Biochemist: The target is a quorum-sensing-regulated virulence factor from Pseudomonas.

Target sequence: MLRLTVPSIALLLALPFSVQAASLKDFELNKMLKDVAQKSNETLPREINEHILEVAYTVEDNQLIDHLSVQSDYAQSMRDNPKVVYLQMGASVCRNVNYRKLMAQGAIMRYEFTENKSNRPVASVRFVESDCPKEPPAKKK

Starting nanobody, numbered sequentially: QVQLVESGGGLVQAGGSLRLSCAASGFTVSSRNMYWYRQAPGKEREWVAAIQHFRDSTEYADSVKGRFTISRDNAKNTVYLQMNSLKPEDTAVYYCYVLDFQEYWGQGTQVTVSA

Structural biologist: Every structure and binding outcome here is predicted from a modelled interface, rather than measured.

Biochemist: How would you categorise the binder's Ser31 to Arg, in CDR1?

Structural biologist: As affinity-enhancing, by prediction. Serine hydrogen-bonds to the target's Glu60. Arginine lies along Glu60 and reaches a salt bridge with Asp61, so its length and charge seem to suit this acidic patch. This mutant becomes the template.

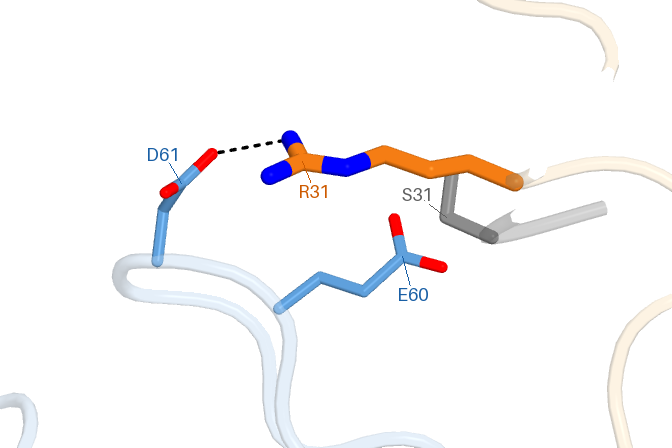
Ser31 to Arg beside the target's Glu60 and Asp61, with the old side chain gray, the new one orange and target residues blue. Each close-up shows one of several predicted models, with close polar atoms joined by dashes; the text goes by what most predictions agree on, which may be fewer bonds.

Biochemist: Does Glu59 to Asn, in CDR2, enhance affinity over the template?

Structural biologist: Yes, predicted affinity rises. Glutamate rests against the target's Lys117 and Ser118. The shorter, neutral amide keeps the Ser118 contact and hydrogen-bonds to Asn119 and the Lys117 backbone, probably because it can donate bonds as well as accept them. We carry it forward.

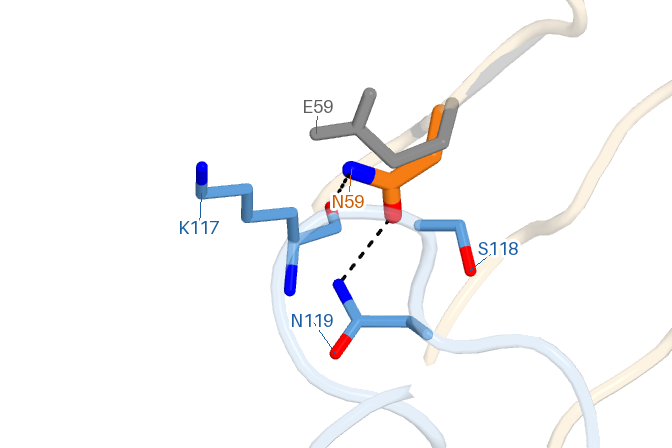
Glu59 to Asn with the target's Lys117, Ser118 and Asn119.

Biochemist: What do Tyr97 to Trp and Leu99 to Asp, in CDR3, mean for target engagement?

Structural biologist: Probably much weaker engagement. In the template, both touch the target's Pro121, and Leu99 also covers Ala123 and Ser124. The mutant cannot be placed reliably. A charge against this largely nonpolar patch could be costly, as could the bigger ring. The template stays.

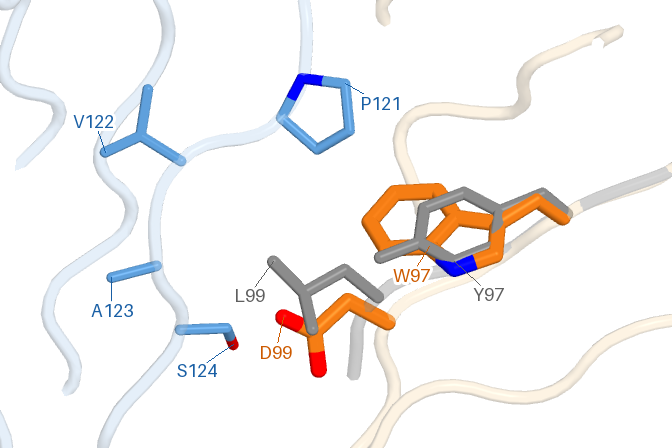
Tyr97 to Trp and Leu99 to Asp, laid onto the template's pose beside target residues Pro121 to Ser124.

Biochemist: Would Tyr35 to Pro, at CDR1's end, bind less well?

Structural biologist: Yes, far less well in the model. Tyrosine hydrogen-bonds to the target's Asn119 backbone and lies against Arg120 and Pro121. Proline, apparently too short, keeps only Pro121, and the binder's Asn59 also loses its packing with Asn119. We keep tyrosine.

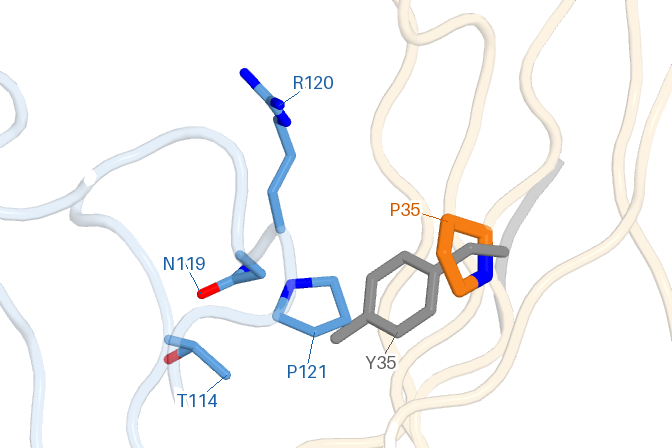
Tyr35 to Pro near the target's Asn119, Arg120 and Pro121.

Biochemist: How do you classify Asn59 back to Glu, together with Asp100 to Glu in CDR3?

Structural biologist: Strongly affinity-reducing, as computed. Asp100 only grazes the target's Ser124, whereas Glu100 forms a salt bridge with its Arg110, which the binder's Phe101 now touches too. But position 59 loses its hydrogen bonds, retaining just Ser118. That fits the earlier preference for asparagine, though Glu100 may share the blame. Neither is kept.

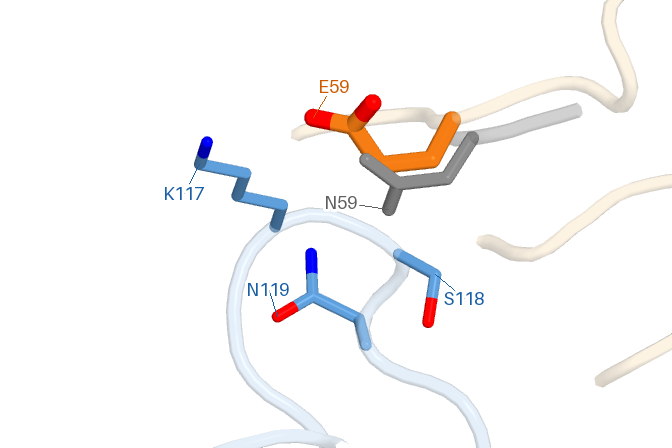
Asn59 to Glu beside the target's Lys117, Ser118 and Asn119.

Biochemist: Is affinity enhanced by Arg32 to Gln, in CDR1?

Structural biologist: No, it is predicted to be comparable. Arginine forms a salt bridge with the target's Glu60 but sits near the like-charged Arg110. Glutamine instead hydrogen-bonds to Arg110, as does the binder's Arg31 backbone, and the binder's His53 gains Glu60 and Glu112. Meanwhile Phe101 loses its backbone bond to the target's Ser124. The trades seem to cancel, and Arg32 stays.

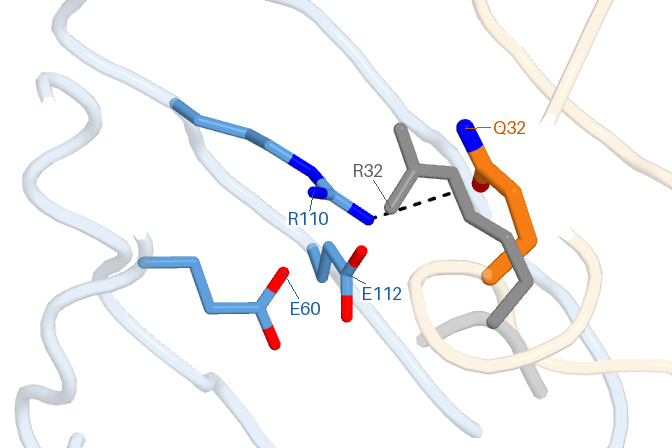
Arg32 to Gln among the target's Glu60, Arg110 and Glu112.

Biochemist: What do you predict for Gln52 to Leu in CDR2, with Tyr97 to Ile?

Structural biologist: Probably far weaker engagement. The template's Gln52 hydrogen-bonds to the target's Asn119, and Tyr97 meets Pro121. Leucine cannot make that bond and isoleucine lacks the flat ring, but with no dependable model of the complex, the cause is unresolved. Both are dropped.

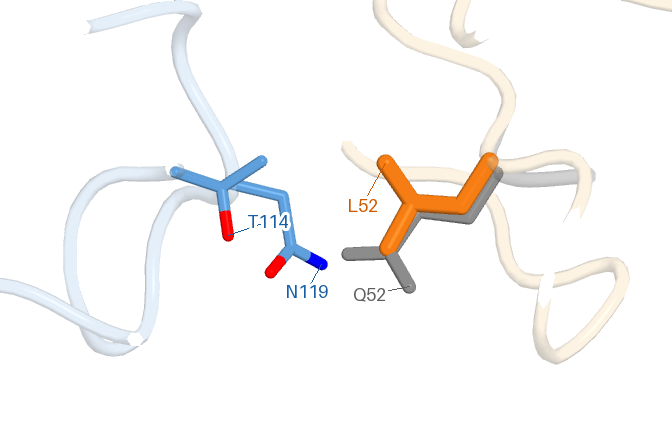
Gln52 to Leu near the target's Thr114 and Asn119.

Biochemist: Would Ser57 to Thr in CDR2, with Leu99 to Asn, bind less well?

Structural biologist: Yes, much less well by prediction, and the binding geometry is uncertain. Ser57 only brushes the target's Asn119, while Leu99 covers Pro121, Ala123 and Ser124. I suspect the loss of hydrophobic contact, although this pair cannot establish that. The template stands.

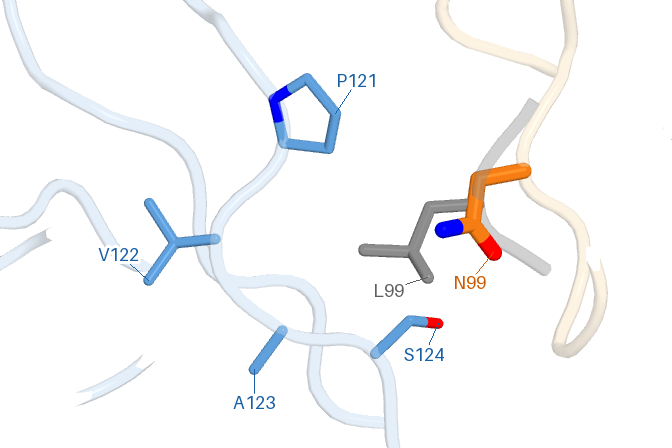
Leu99 to Asn beside target residues Pro121 to Ser124.

Biochemist: Which category fits Tyr35 to Leu?

Structural biologist: Predicted to be sharply affinity-reducing, with no trustworthy placement. Leucine has neither a hydroxyl for the target's Asn119 backbone nor a ring to lay against Arg120 and Pro121. Hydrophobicity alone seems insufficient, so we discard it.

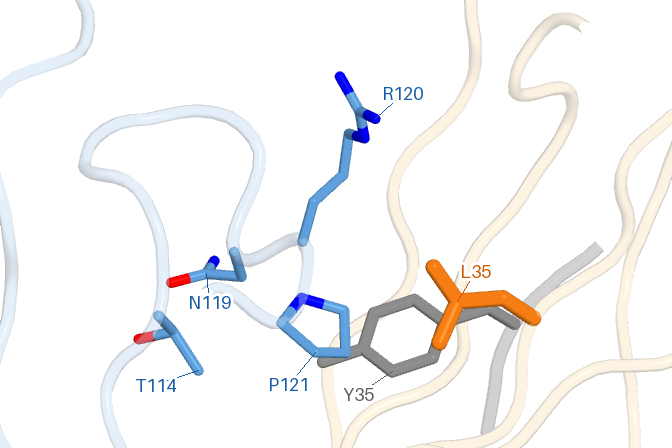
Tyr35 to Leu near the target's Asn119, Arg120 and Pro121.

Biochemist: Does Tyr35 to Lys improve on the template's affinity?

Structural biologist: No, computed affinity is greatly diminished, again without a credible pose. Lysine can donate hydrogen bonds, but would bring positive charge near the target's Arg120. Like proline and leucine, it lacks the aromatic ring this site appears to favor. Tyr35 remains.

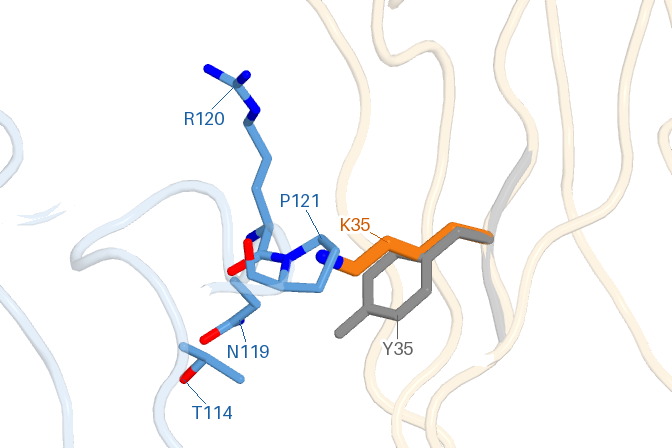
Tyr35 to Lys, laid onto the template's pose near the target's Asn119, Arg120 and Pro121.

Biochemist: How should Arg55 to Gly, in CDR2, affect engagement?

Structural biologist: Probably weaker engagement, so we keep arginine. It only skims the target's Val55, and glycine makes no lasting contact. That small loss explains little; glycine may loosen the loop carrying the binder's Phe54.

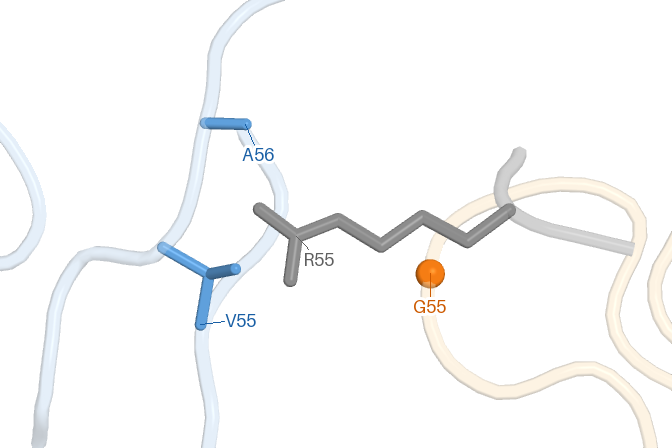
Arg55 to Gly beside the target's Val55 and Ala56.

Biochemist: Would its neighbour's replacement, Phe54 to Val, weaken binding?

Structural biologist: Yes, greatly, in the prediction. The ring spans the target's Val55, Thr58 and His67, while valine reaches only His67. The binder's Arg31 also loses its salt bridge to Asp61. These strands seem to need a broad side chain, and Phe54 stays.

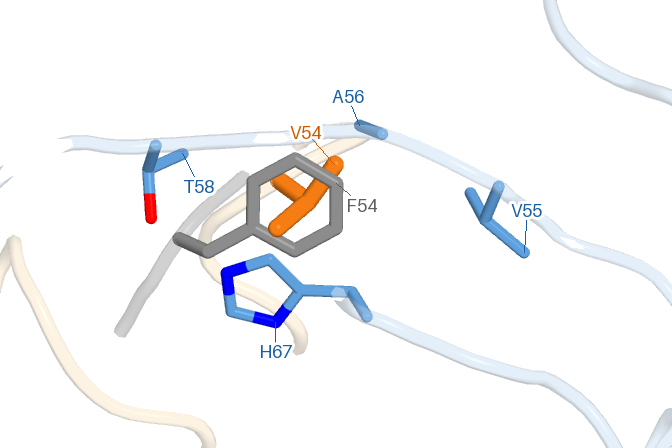
Phe54 to Val against the target's Val55, Ala56, Thr58 and His67.

Biochemist: How would you categorise Ser57 to Val?

Structural biologist: Affinity-neutral, as modelled. Either residue just brushes the target's Asn119, and the binder's Gln52 shifts its hydrogen bond to that residue's backbone. Tolerance of a branched side chain here points toward Asn99 as the problem in the earlier pair. The template is unchanged.

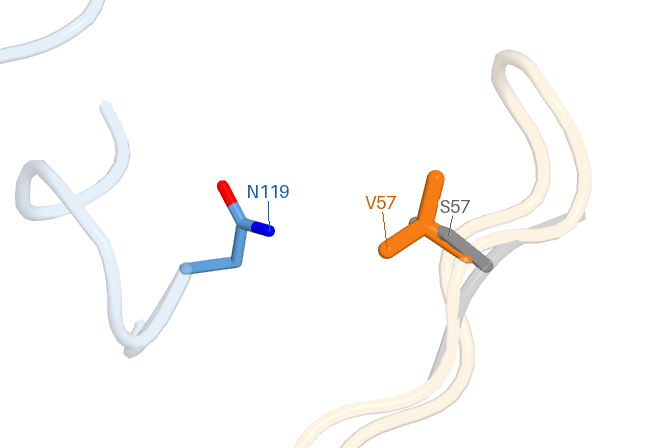
Ser57 to Val beside the target's Asn119.

Biochemist: Do Asn33 to Arg in CDR1 and Phe101 to Gln in CDR3 enhance affinity?

Structural biologist: Yes, the pair is predicted to enhance it. Asn33 scarcely meets the target's Thr114; the longer arginine rests against it and hydrogen-bonds to His67. Gln101 gives up the target's Tyr86 and Val125 but keeps the Arg126 contact and the backbone bond to Ser124.

Elsewhere, the binder's Asp100 gains a salt bridge with Arg126, though Arg32 now sits near that positive charge and Gln52 loses its hydrogen bond to Asn119. Neither replacement can be credited alone. Both enter the template.

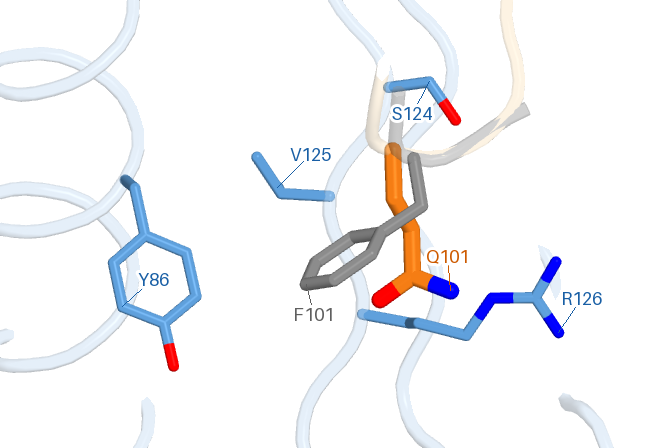
Phe101 to Gln with the target's Tyr86, Ser124, Val125 and Arg126.

Biochemist: What is the consequence of Gln101 to Thr?

Structural biologist: Probably much weaker engagement. Threonine still touches the target's Arg126 but loses the backbone bond to Ser124. The binder's Arg33 gains a salt bridge with Glu112, and Asp100 escapes that residue's like charge, evidently without compensating. Branching beside the backbone, absent in glutamine and phenylalanine, may distort the loop. Gln101 stays.

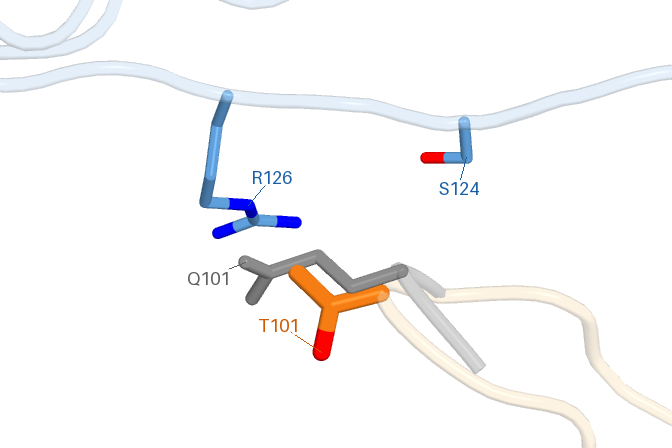
Gln101 to Thr beside the target's Ser124 and Arg126.

Biochemist: Would Arg55 to Met bind less well than the template?

Structural biologist: No, about as well by prediction. Arginine lightly touches the target's Val55 and Ala56, methionine only Val55, and the binder's Gln52 loses its packing with Asn119. Charge seems dispensable here, so glycine's cost more likely reflects flexibility or the missing side chain. We retain Arg55.

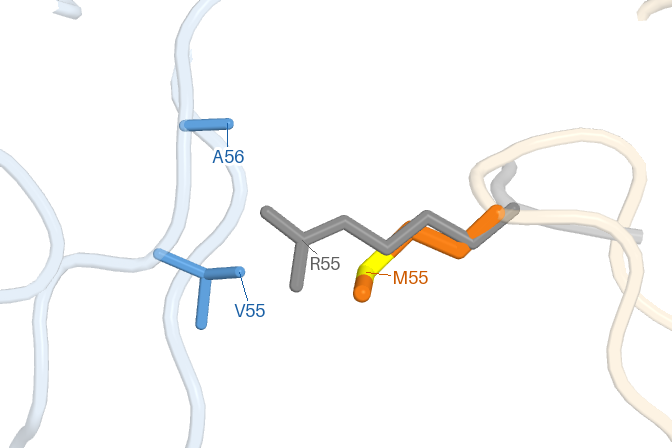
Arg55 to Met beside the target's Val55 and Ala56.

Biochemist: Which design is best overall?

Structural biologist: The template carrying Ser31 to Arg, Asn33 to Arg, Glu59 to Asn and Phe101 to Gln. Its interface is confidently modelled, and its predicted binding is far better than the starting nanobody's.

Final sequence: QVQLVESGGGLVQAGGSLRLSCAASGFTVSRRRMYWYRQAPGKEREWVAAIQHFRDSTNYADSVKGRFTISRDNAKNTVYLQMNSLKPEDTAVYYCYVLDQQEYWGQGTQVTVSA

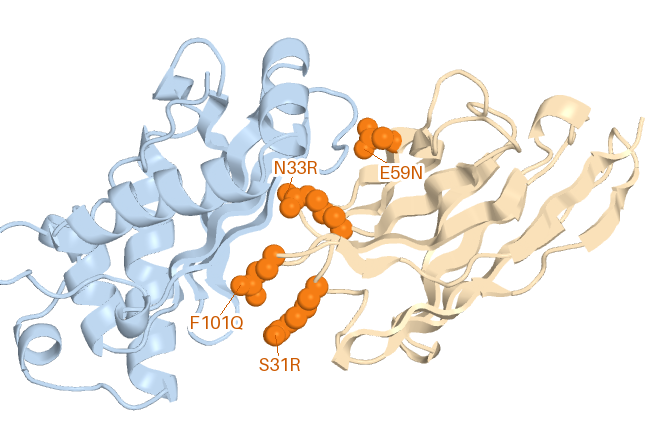
The whole final complex, with the target pale blue, the binder pale orange and side chains differing from the start as orange spheres.

Biochemist: What does this target want from a binder?

Structural biologist: The predictions favor aromatic anchors: Tyr35 against the target's Asn119 to Pro121, and Phe54 across its Val55, Thr58 and His67. Around these, they favor a long positive side chain at binder position 31 for the acidic patch, a short amide at 59 for the Lys117 to Asn119 loop, and Arg33 together with Gln101. Hydrophobic Leu99 and aromatic Tyr97 look worth preserving at the target's Pro121, although they change only in paired mutants.

Binder positions 32, 55 and 57 allow some variation. The predictions argue against losing either anchor's ring, glycine at 55, threonine at 101 and probably polar residues at 99. A new salt bridge is no guarantee of improvement when hydrogen bonds to the target are lost with it.